Designing a nanobody against a Paenibacillus FeS cluster biogenesis protein

A tryptophan lies on a strand of this target, an FeS cluster biogenesis domain-containing protein from Paenibacillus, in a site that mixes nonpolar and charged side chains. Every structure and outcome here is predicted, and none rests on a binding measurement.

Target sequence: MQITMTDGAVEQIKNKLPAGDGELKLAFDTEDCGCAVTGVPTLWITDRPNKQDVRAEGTPIPVWYDKHHELYFEDRMTLDYEPSRGDFVLKSRGQIYNAKMRLVDKRQQH

Starting nanobody: QVQLVESGGGLVQAEGSLRLSCLVSGDTFSSSDMGWYRQAPGKQREFVARIWSDGSTAYADSVRGRFTISKDNSKKTLYLQMGSLQPEDTAVYYCRLVSYREYWGQGTQVTVSS

Structure prediction before any mutation:
């Protein structure tokens, strides 16, 4: 699975990864979508990749994703950042997966 | 088949210096993100330093200004230059490589005596 990150997206992610500690994950988040069984793509900061996580190709910052979710995405997507709204955008040639995608820090909740 | 071998650990007095090395066997070294982590006895493994494939770096606050991460693509070797060592730096240090998956070395012991 190949993801192209725009320069704006790279800059925003580096600004929000404190000290480079953490991992960036493209995940499904069922809490944001309002659908009982369908996830919404979301960017997470996590402590470590999970056993099933693999790295997307073409990203200057590693983006992990659950390999089982690969069937839900197209092979080539773009991760963009909209500075006027402060949102990330996940899209392909054919569709927009999430136009208001937030970067959520999931690390170390005790 | 990627393998990582750490070396350069040992016993050193406080305020001393060490340089850790991580030799990588495999074809992905220059395009991979790499890092150093450490684990003290009875504690969880913690982040120390990271170098991305574009050459940019990041450090844990506890080591910033004292440690320097670097890599030599021709030798397929990741380095951690450790200065101003303190007893709190005593741990097993692990090399990490990220390509399609993550890979870990076996670790090298660093012991800082007072």
């Amino acid at each position: 699975m190949q993801i192209t990150m725009t320069d704006g997206a790279v800059e925003q992610i580096k600004n929000k990864l404190p000290a480079g500690d953490g991992e960036l994950k493209l995940a499904f988040d069922t809490e944001d979508c309002g659908c009982a069984v369908t996830g919404v793509p979301t960017l997470w900061i996590t402590d470590r990749p999970n056993k099933q996580d693999v790295r997307a190709e073409g990203t200057p910052i590693p983006v992990w994703y659950d390999k089982h979710h690969e069937l839900y995405f197209e092979d080539r997507m773009t991760l963009d950042y909209e500075p006027s709204r402060g949102d990330f955008v996940l899209k392909s040639r054919g569709q927009i997966y999430n136009a208001k995608m937030r970067l959520v820090d999931k690390r170390q909740q005790h | 088949q990627v393998q990582l071998v750490e070396s350069g650990g040992g016993l050193v007095q406080a305020e001393g210096s060490l340089r850790l090395s991580c030799l990588v066997s495999g074809d992905t070294f220059s395009s991979s993100d790499m890092g150093w982590y450490r684990q003290a006895p009875g504690k969880q493994r913690e982040f120390v330093a990271r170098i991305w494939s574009d050459g940019s770096t990041a450090y844990a606050d506890s080591v910033r200004g004292r440690f320097t991460i670097s890599k030599d693509n021709s030798k397929k070797t990741l380095y951690l230059q450790m200065g101003s060592l303190q007893p709190e730096d005593t741990a097993v240090y692990y090399c990490r490589l990220v390509s399609y998956r993550e890979y870990w070395g076996q670790g090298t012991q660093v012991t800082v005596s007072s």

Numbering runs sequentially along each chain, without an antibody scheme. All mutations are in the binder, and each trial is compared with the current lead, initially the starting nanobody.

1. Problem: What do S31N, D54E and R96G do? Solution: The variant comes out far behind in the prediction, with no reliable pose. Binder Asp54 (CDR2) and Arg96 (CDR3) form salt bridges with target Lys14 and Glu23, while Ser31 (CDR1) only grazes the target. Glycine removes one charge and glutamate shifts the other, so either could be responsible.

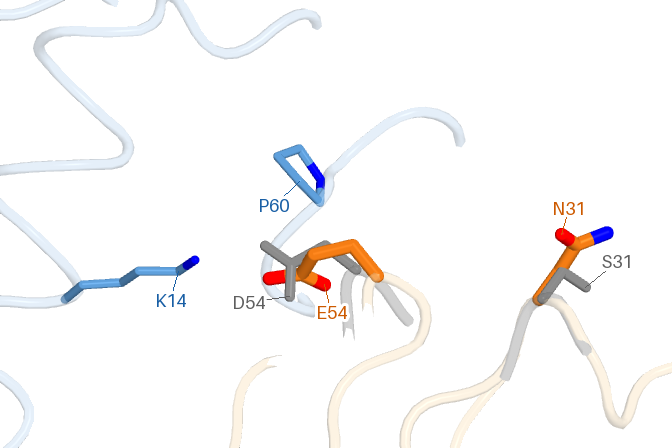
D54E and S31N laid onto the earlier pose near target Lys14 and Pro60, with old side chains gray, new ones orange and target residues blue. Throughout, dashed lines are the polar contacts of just the one model drawn; some don't hold up in repeat predictions, and the text doesn't count them.

2. Problem: How do S31R and W52Y fare? Solution: The calculation favors them, and the variant becomes the current lead. In CDR2, Tyr52 rests on target Pro62, whereas tryptophan lay against Gly20. Aromatic rings pack well on proline, which may explain the gain, since binder Arg31 finds no lasting contact.

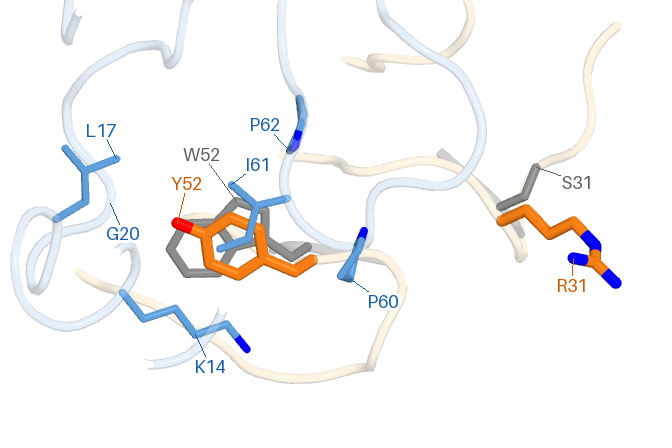
W52Y and S31R with target Lys14, Gly20 and Pro62.

3. Problem: What follows from D33S and R101Y? Solution: The modelled interaction gets stronger, and both are carried forward. In CDR1, Ser33 gives up aspartate's salt bridge to target Arg55 but stays against Pro62. In CDR3, Tyr101 packs on target Val54, where arginine merely brushed Trp64. Binder Asp54 and Val98 gain packing on Pro60 and Arg55 respectively, though binder Tyr100 loses its hydrogen bond to Lys67. Closer packing may outweigh the polar losses.

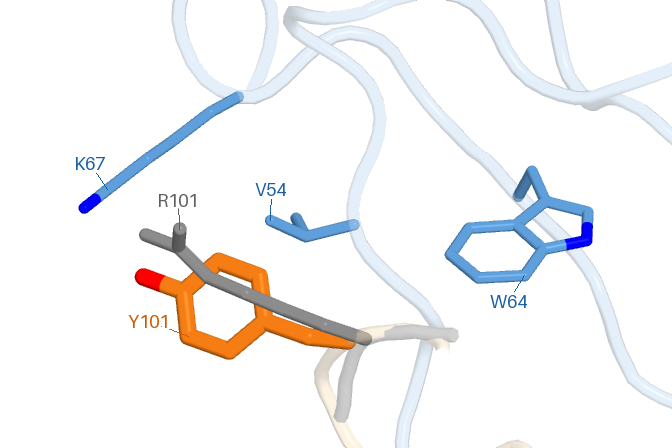
R101Y with target Val54, Trp64 and Lys67.

4. Problem: What about D54Q with Y100Q? Solution: The pair is strongly disfavored by the calculation, and no dependable pose emerges. Glutamine cannot reproduce binder Asp54's salt bridge to target Lys14. In CDR3, it also replaces the Tyr100 ring that covers target Val54, although backbone pairing with Arg55 remains chemically possible.

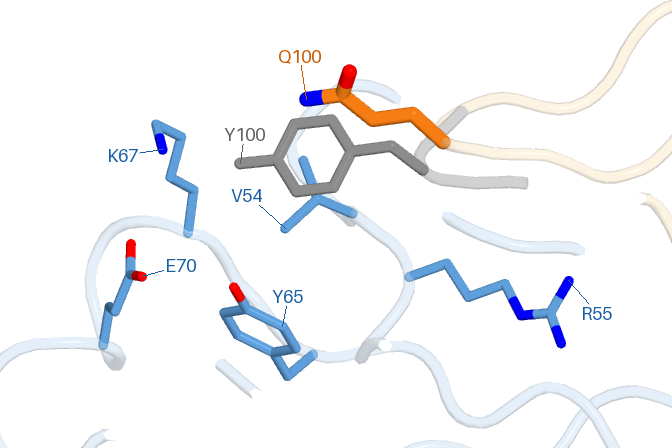
Y100Q with target Val54, Arg55 and Lys67.

5. Problem: How does the binder respond to S33L and V98I? Solution: The modelled interaction gets much weaker, leaving the pose uncertain. Binder Ser33 and Val98 (CDR3) both meet target Pro62, and Val98 also packs on Trp64 and Arg55, with a backbone hydrogen bond to the latter. Larger side chains may crowd this spot.

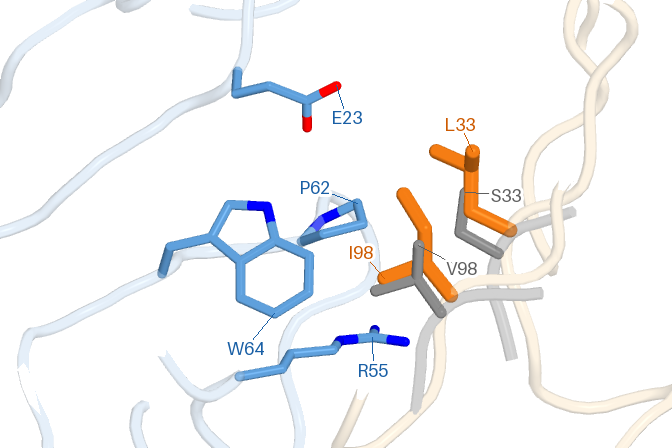
V98I and S33L with target Arg55, Pro62 and Trp64.

6. Problem: What happens with D54R and S56N? Solution: The design falls far behind in the prediction and lacks a trustworthy pose. In CDR2, Asp54 and Ser56 both engage target Lys14, by a salt bridge and a hydrogen bond. Arginine would set a positive charge beside that lysine, probably repelling it.

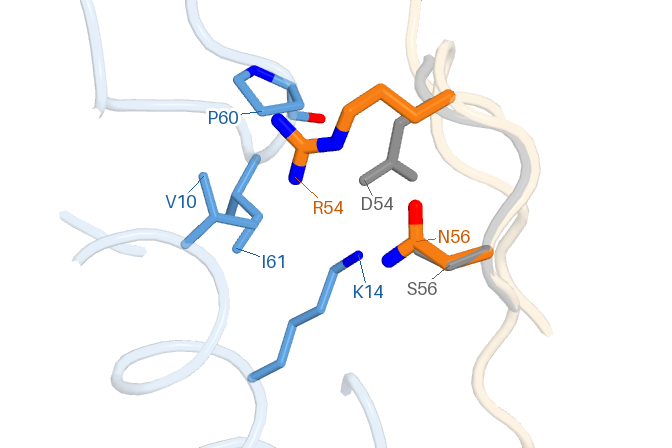
D54R and S56N laid onto the earlier pose near target Lys14 and Pro60.

7. Problem: Where do R50L and E102R lead? Solution: The calculation heavily disfavors them and settles on no pose. Binder Arg50 (CDR2) hydrogen-bonds to the backbone of target Gly20 and Gly22 and pairs with Glu23, none of which a leucine side chain can do. Binder Glu102 (CDR3), which lies on Trp64, reverses charge too, so the cause is unresolved.

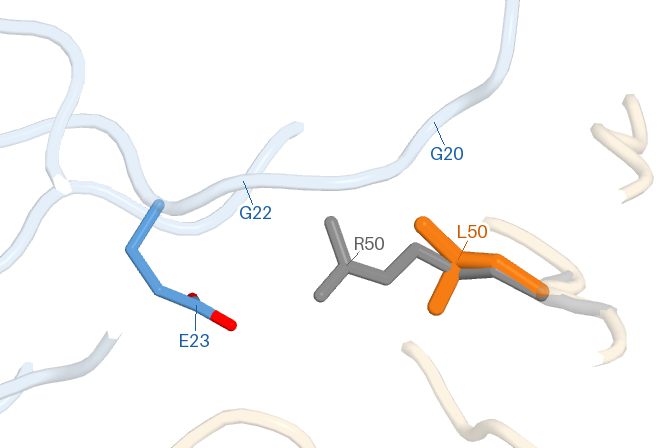
R50L laid onto the earlier pose near target Gly20, Gly22 and Glu23.

8. Problem: What is the effect of S33I and Y59A? Solution: The modelled interaction weakens sharply. Binder Ile33 adds packing on target Arg55 to that on Pro62, but binder Arg50 loses its links to Gly22 and Glu23. Binder position 59 (CDR2) only skims Ala19 either way. Bulk at 33 may shift the binder, making extra contact costly.

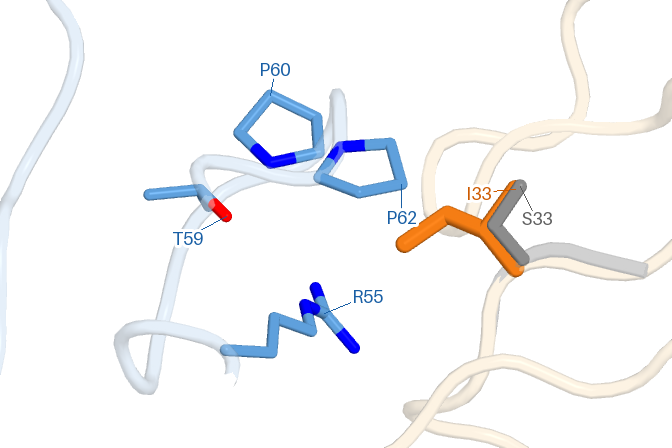
S33I with target Arg55, Pro60 and Pro62.

9. Problem: How do R96K and S99Q compare with the current lead? Solution: They come out far behind in the prediction, without a credible pose. Lysine keeps binder Arg96's charge but lacks its reach and forked tip, which may matter for pairing with target Glu23. Binder Ser99 (CDR3) hardly meets Arg55, though its replacement could affect the loop.

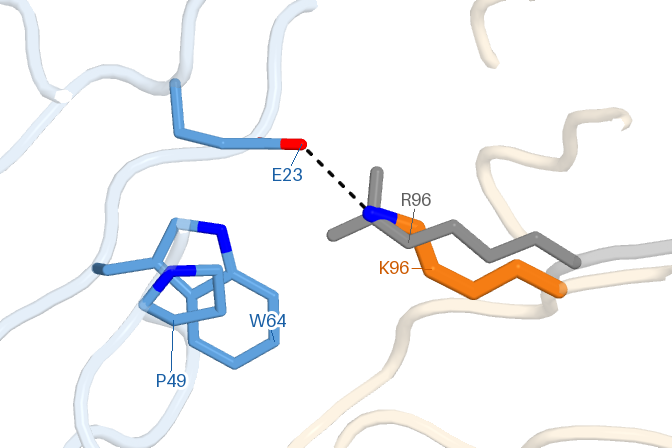
R96K with target Glu23, Pro49 and Trp64.

10. Problem: What comes of R50N and V98P? Solution: The calculation disfavors them by a wide margin, and the pose is undetermined. Asparagine cannot keep binder Arg50's salt bridge to target Glu23. Proline restricts the CDR3 backbone, possibly disturbing Val98's hydrogen bond to target Arg55 and its packing on Pro62 and Trp64.

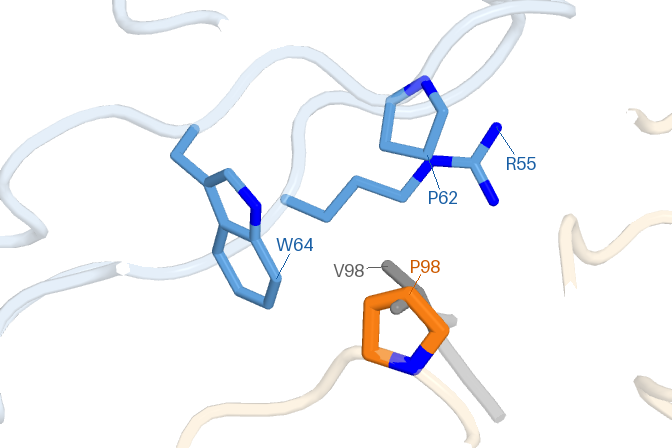
V98P laid onto the earlier pose near target Arg55, Pro62 and Trp64.

11. Problem: What do R50Y, S53M and S56H do to CDR2? Solution: A much weaker modelled interaction results. Binder Tyr50 drops arginine's polar bonds and only brushes target Pro62, His56 loses serine's hydrogen bond to Lys14, and Met53, like serine, stays peripheral. Binder Val98 also loses its backbone bond to Arg55. These losses probably add up.

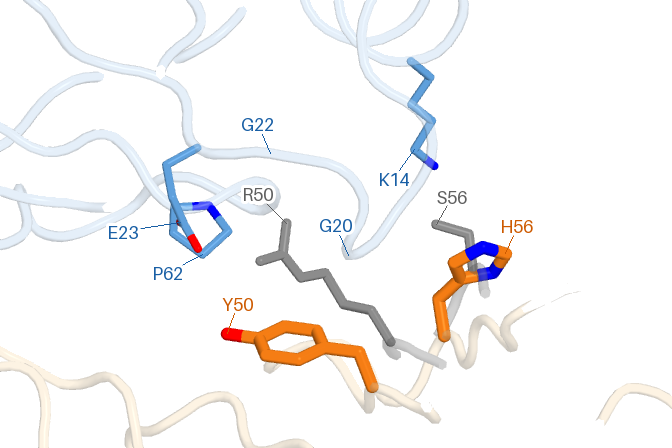
R50Y and S56H with target Lys14, Glu23 and Pro62.

12. Problem: How do S53W and D54F perform? Solution: The prediction puts them far behind, with no convincing pose. Binder Ser53 only grazes target Thr59 and Pro60, and tryptophan may not fit there. Phenylalanine removes the binder's negative charge opposite Lys14.

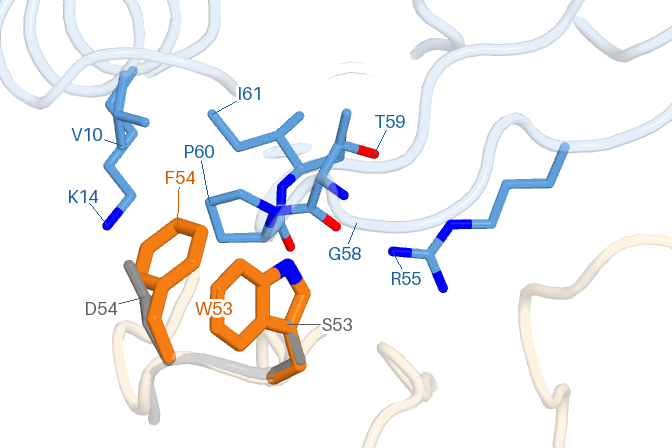
D54F and S53W laid onto the earlier pose near target Lys14, Thr59 and Pro60.

13. Problem: What changes with Y59E, S99N and Y100R? Solution: The variant comes out behind in the prediction. Binder Arg100 keeps tyrosine's packing on target Val54 and backbone pairing with Arg55, adding a hydrogen bond to Tyr65 and a salt bridge to Glu70. Binder positions 59 and 99 remain marginal. The contacts do not explain this setback.

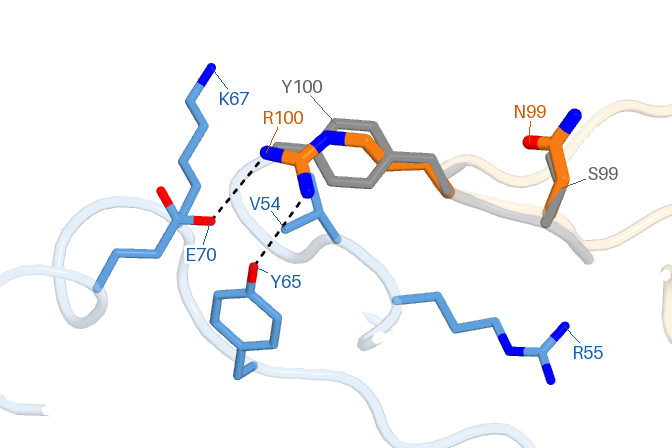
Y100R and S99N with target Val54, Arg55, Tyr65 and Glu70.

14. Problem: What results from R31D, R50H and Y101R? Solution: The calculation favors the trio, which becomes the current lead. Binder Asp31 makes a backbone hydrogen bond with target Arg55, which arginine only grazed, and its charge may suit that neighbor better. Restored Arg101 retains packing on Val54 and bonds to the backbone of target Lys51, despite nearby Lys67. Binder Tyr52 gains packing on Lys14. These gains apparently outweigh the costs: His50 abandons arginine's polar bonds and just brushes Ala19, framework Phe47 leaves target Asp21, and binder Glu102 nears the like-charged Glu23. Arg50 is therefore dispensable in this combination.

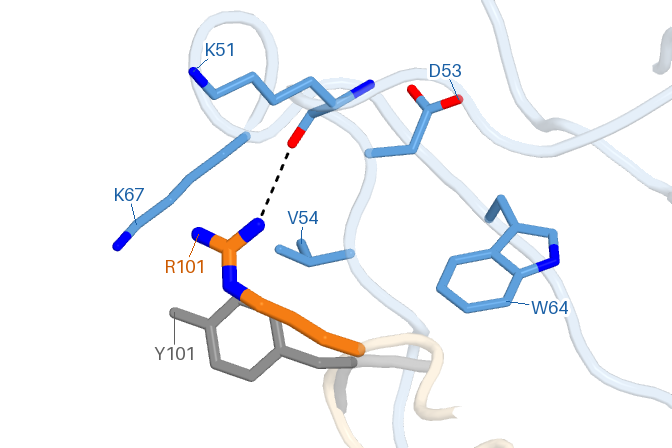
Y101R with target Lys51, Val54 and Lys67.

15. Problem: What do D31P and S99P bring? Solution: The modelled interaction becomes far weaker, and no firm pose is found. Binder Asp31 bonds to target Arg55, and Ser99 sits between two residues that do likewise. Prolines may distort the backbone geometry these bonds need.

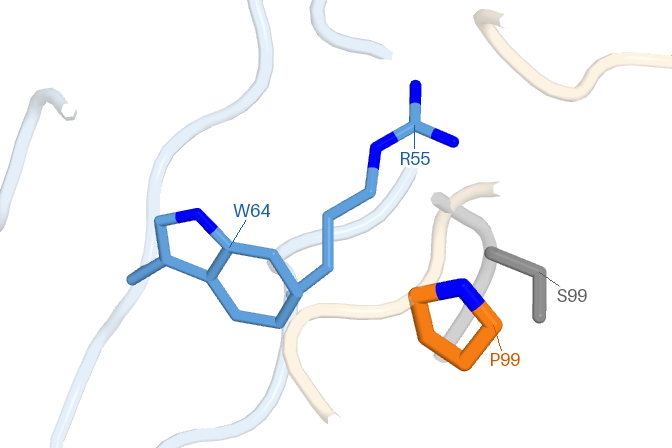
S99P laid onto the earlier pose near target Arg55 and Trp64.

16. Problem: What is the verdict on S53I and A58F? Solution: Both together are strongly disfavored by the calculation. In CDR2, slight contacts become packing: Ile53 on target Pro60, and Phe58 on Pro18 and Ala19. Binder His50 also settles on Ala19, but Tyr52 leaves Pro62. The added bulk may displace a more useful contact.

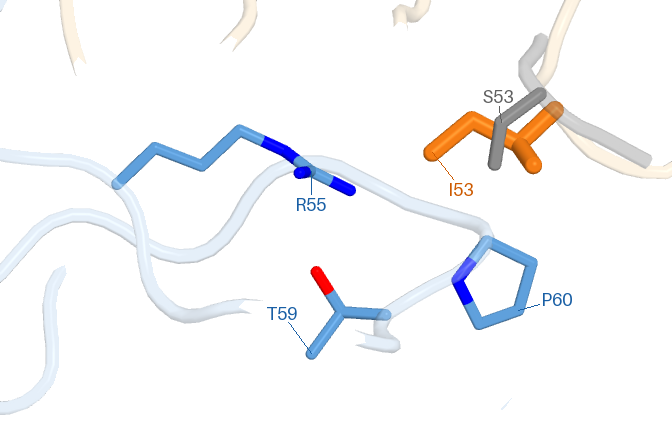
S53I with target Arg55, Thr59 and Pro60.

The best design comes from trial 14 and carries S31D, D33S, R50H and W52Y relative to the start. It comes out far ahead of the starting nanobody in the prediction, with moderate confidence in its interface.

Final nanobody: QVQLVESGGGLVQAEGSLRLSCLVSGDTFSDSSMGWYRQAPGKQREFVAHIYSDGSTAYADSVRGRFTISKDNSKKTLYLQMGSLQPEDTAVYYCRLVSYREYWGQGTQVTVSS

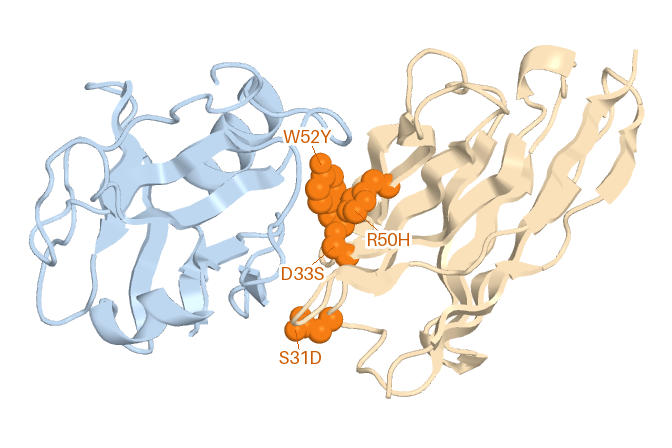
The final complex, with the target pale blue, the binder pale orange and side chains that differ from the start as orange spheres.

What does this target want? Because mutations came in groups, preferences at single positions are inferences. The predictions favor backbone hydrogen bonds to target Arg55 from binder positions 31, 98 and 100, with compact Val98 against Pro62 and Trp64 and aromatic Tyr100 on Val54. They favor a small residue at binder position 33 and tyrosine at 52, both on target Pro62. Target Lys14 is best met by binder Asp54 and Ser56, and target Glu23 by binder Arg96. Binder positions 50 and 101 allow some choice, depending on accompanying mutations.

The predictions argue against bulk at binder positions 33, 53 and 58, prolines at 31, 98 and 99, and replacing Asp54 or Arg96, even with the same charge. Additional contacts alone do not ensure stronger predicted binding.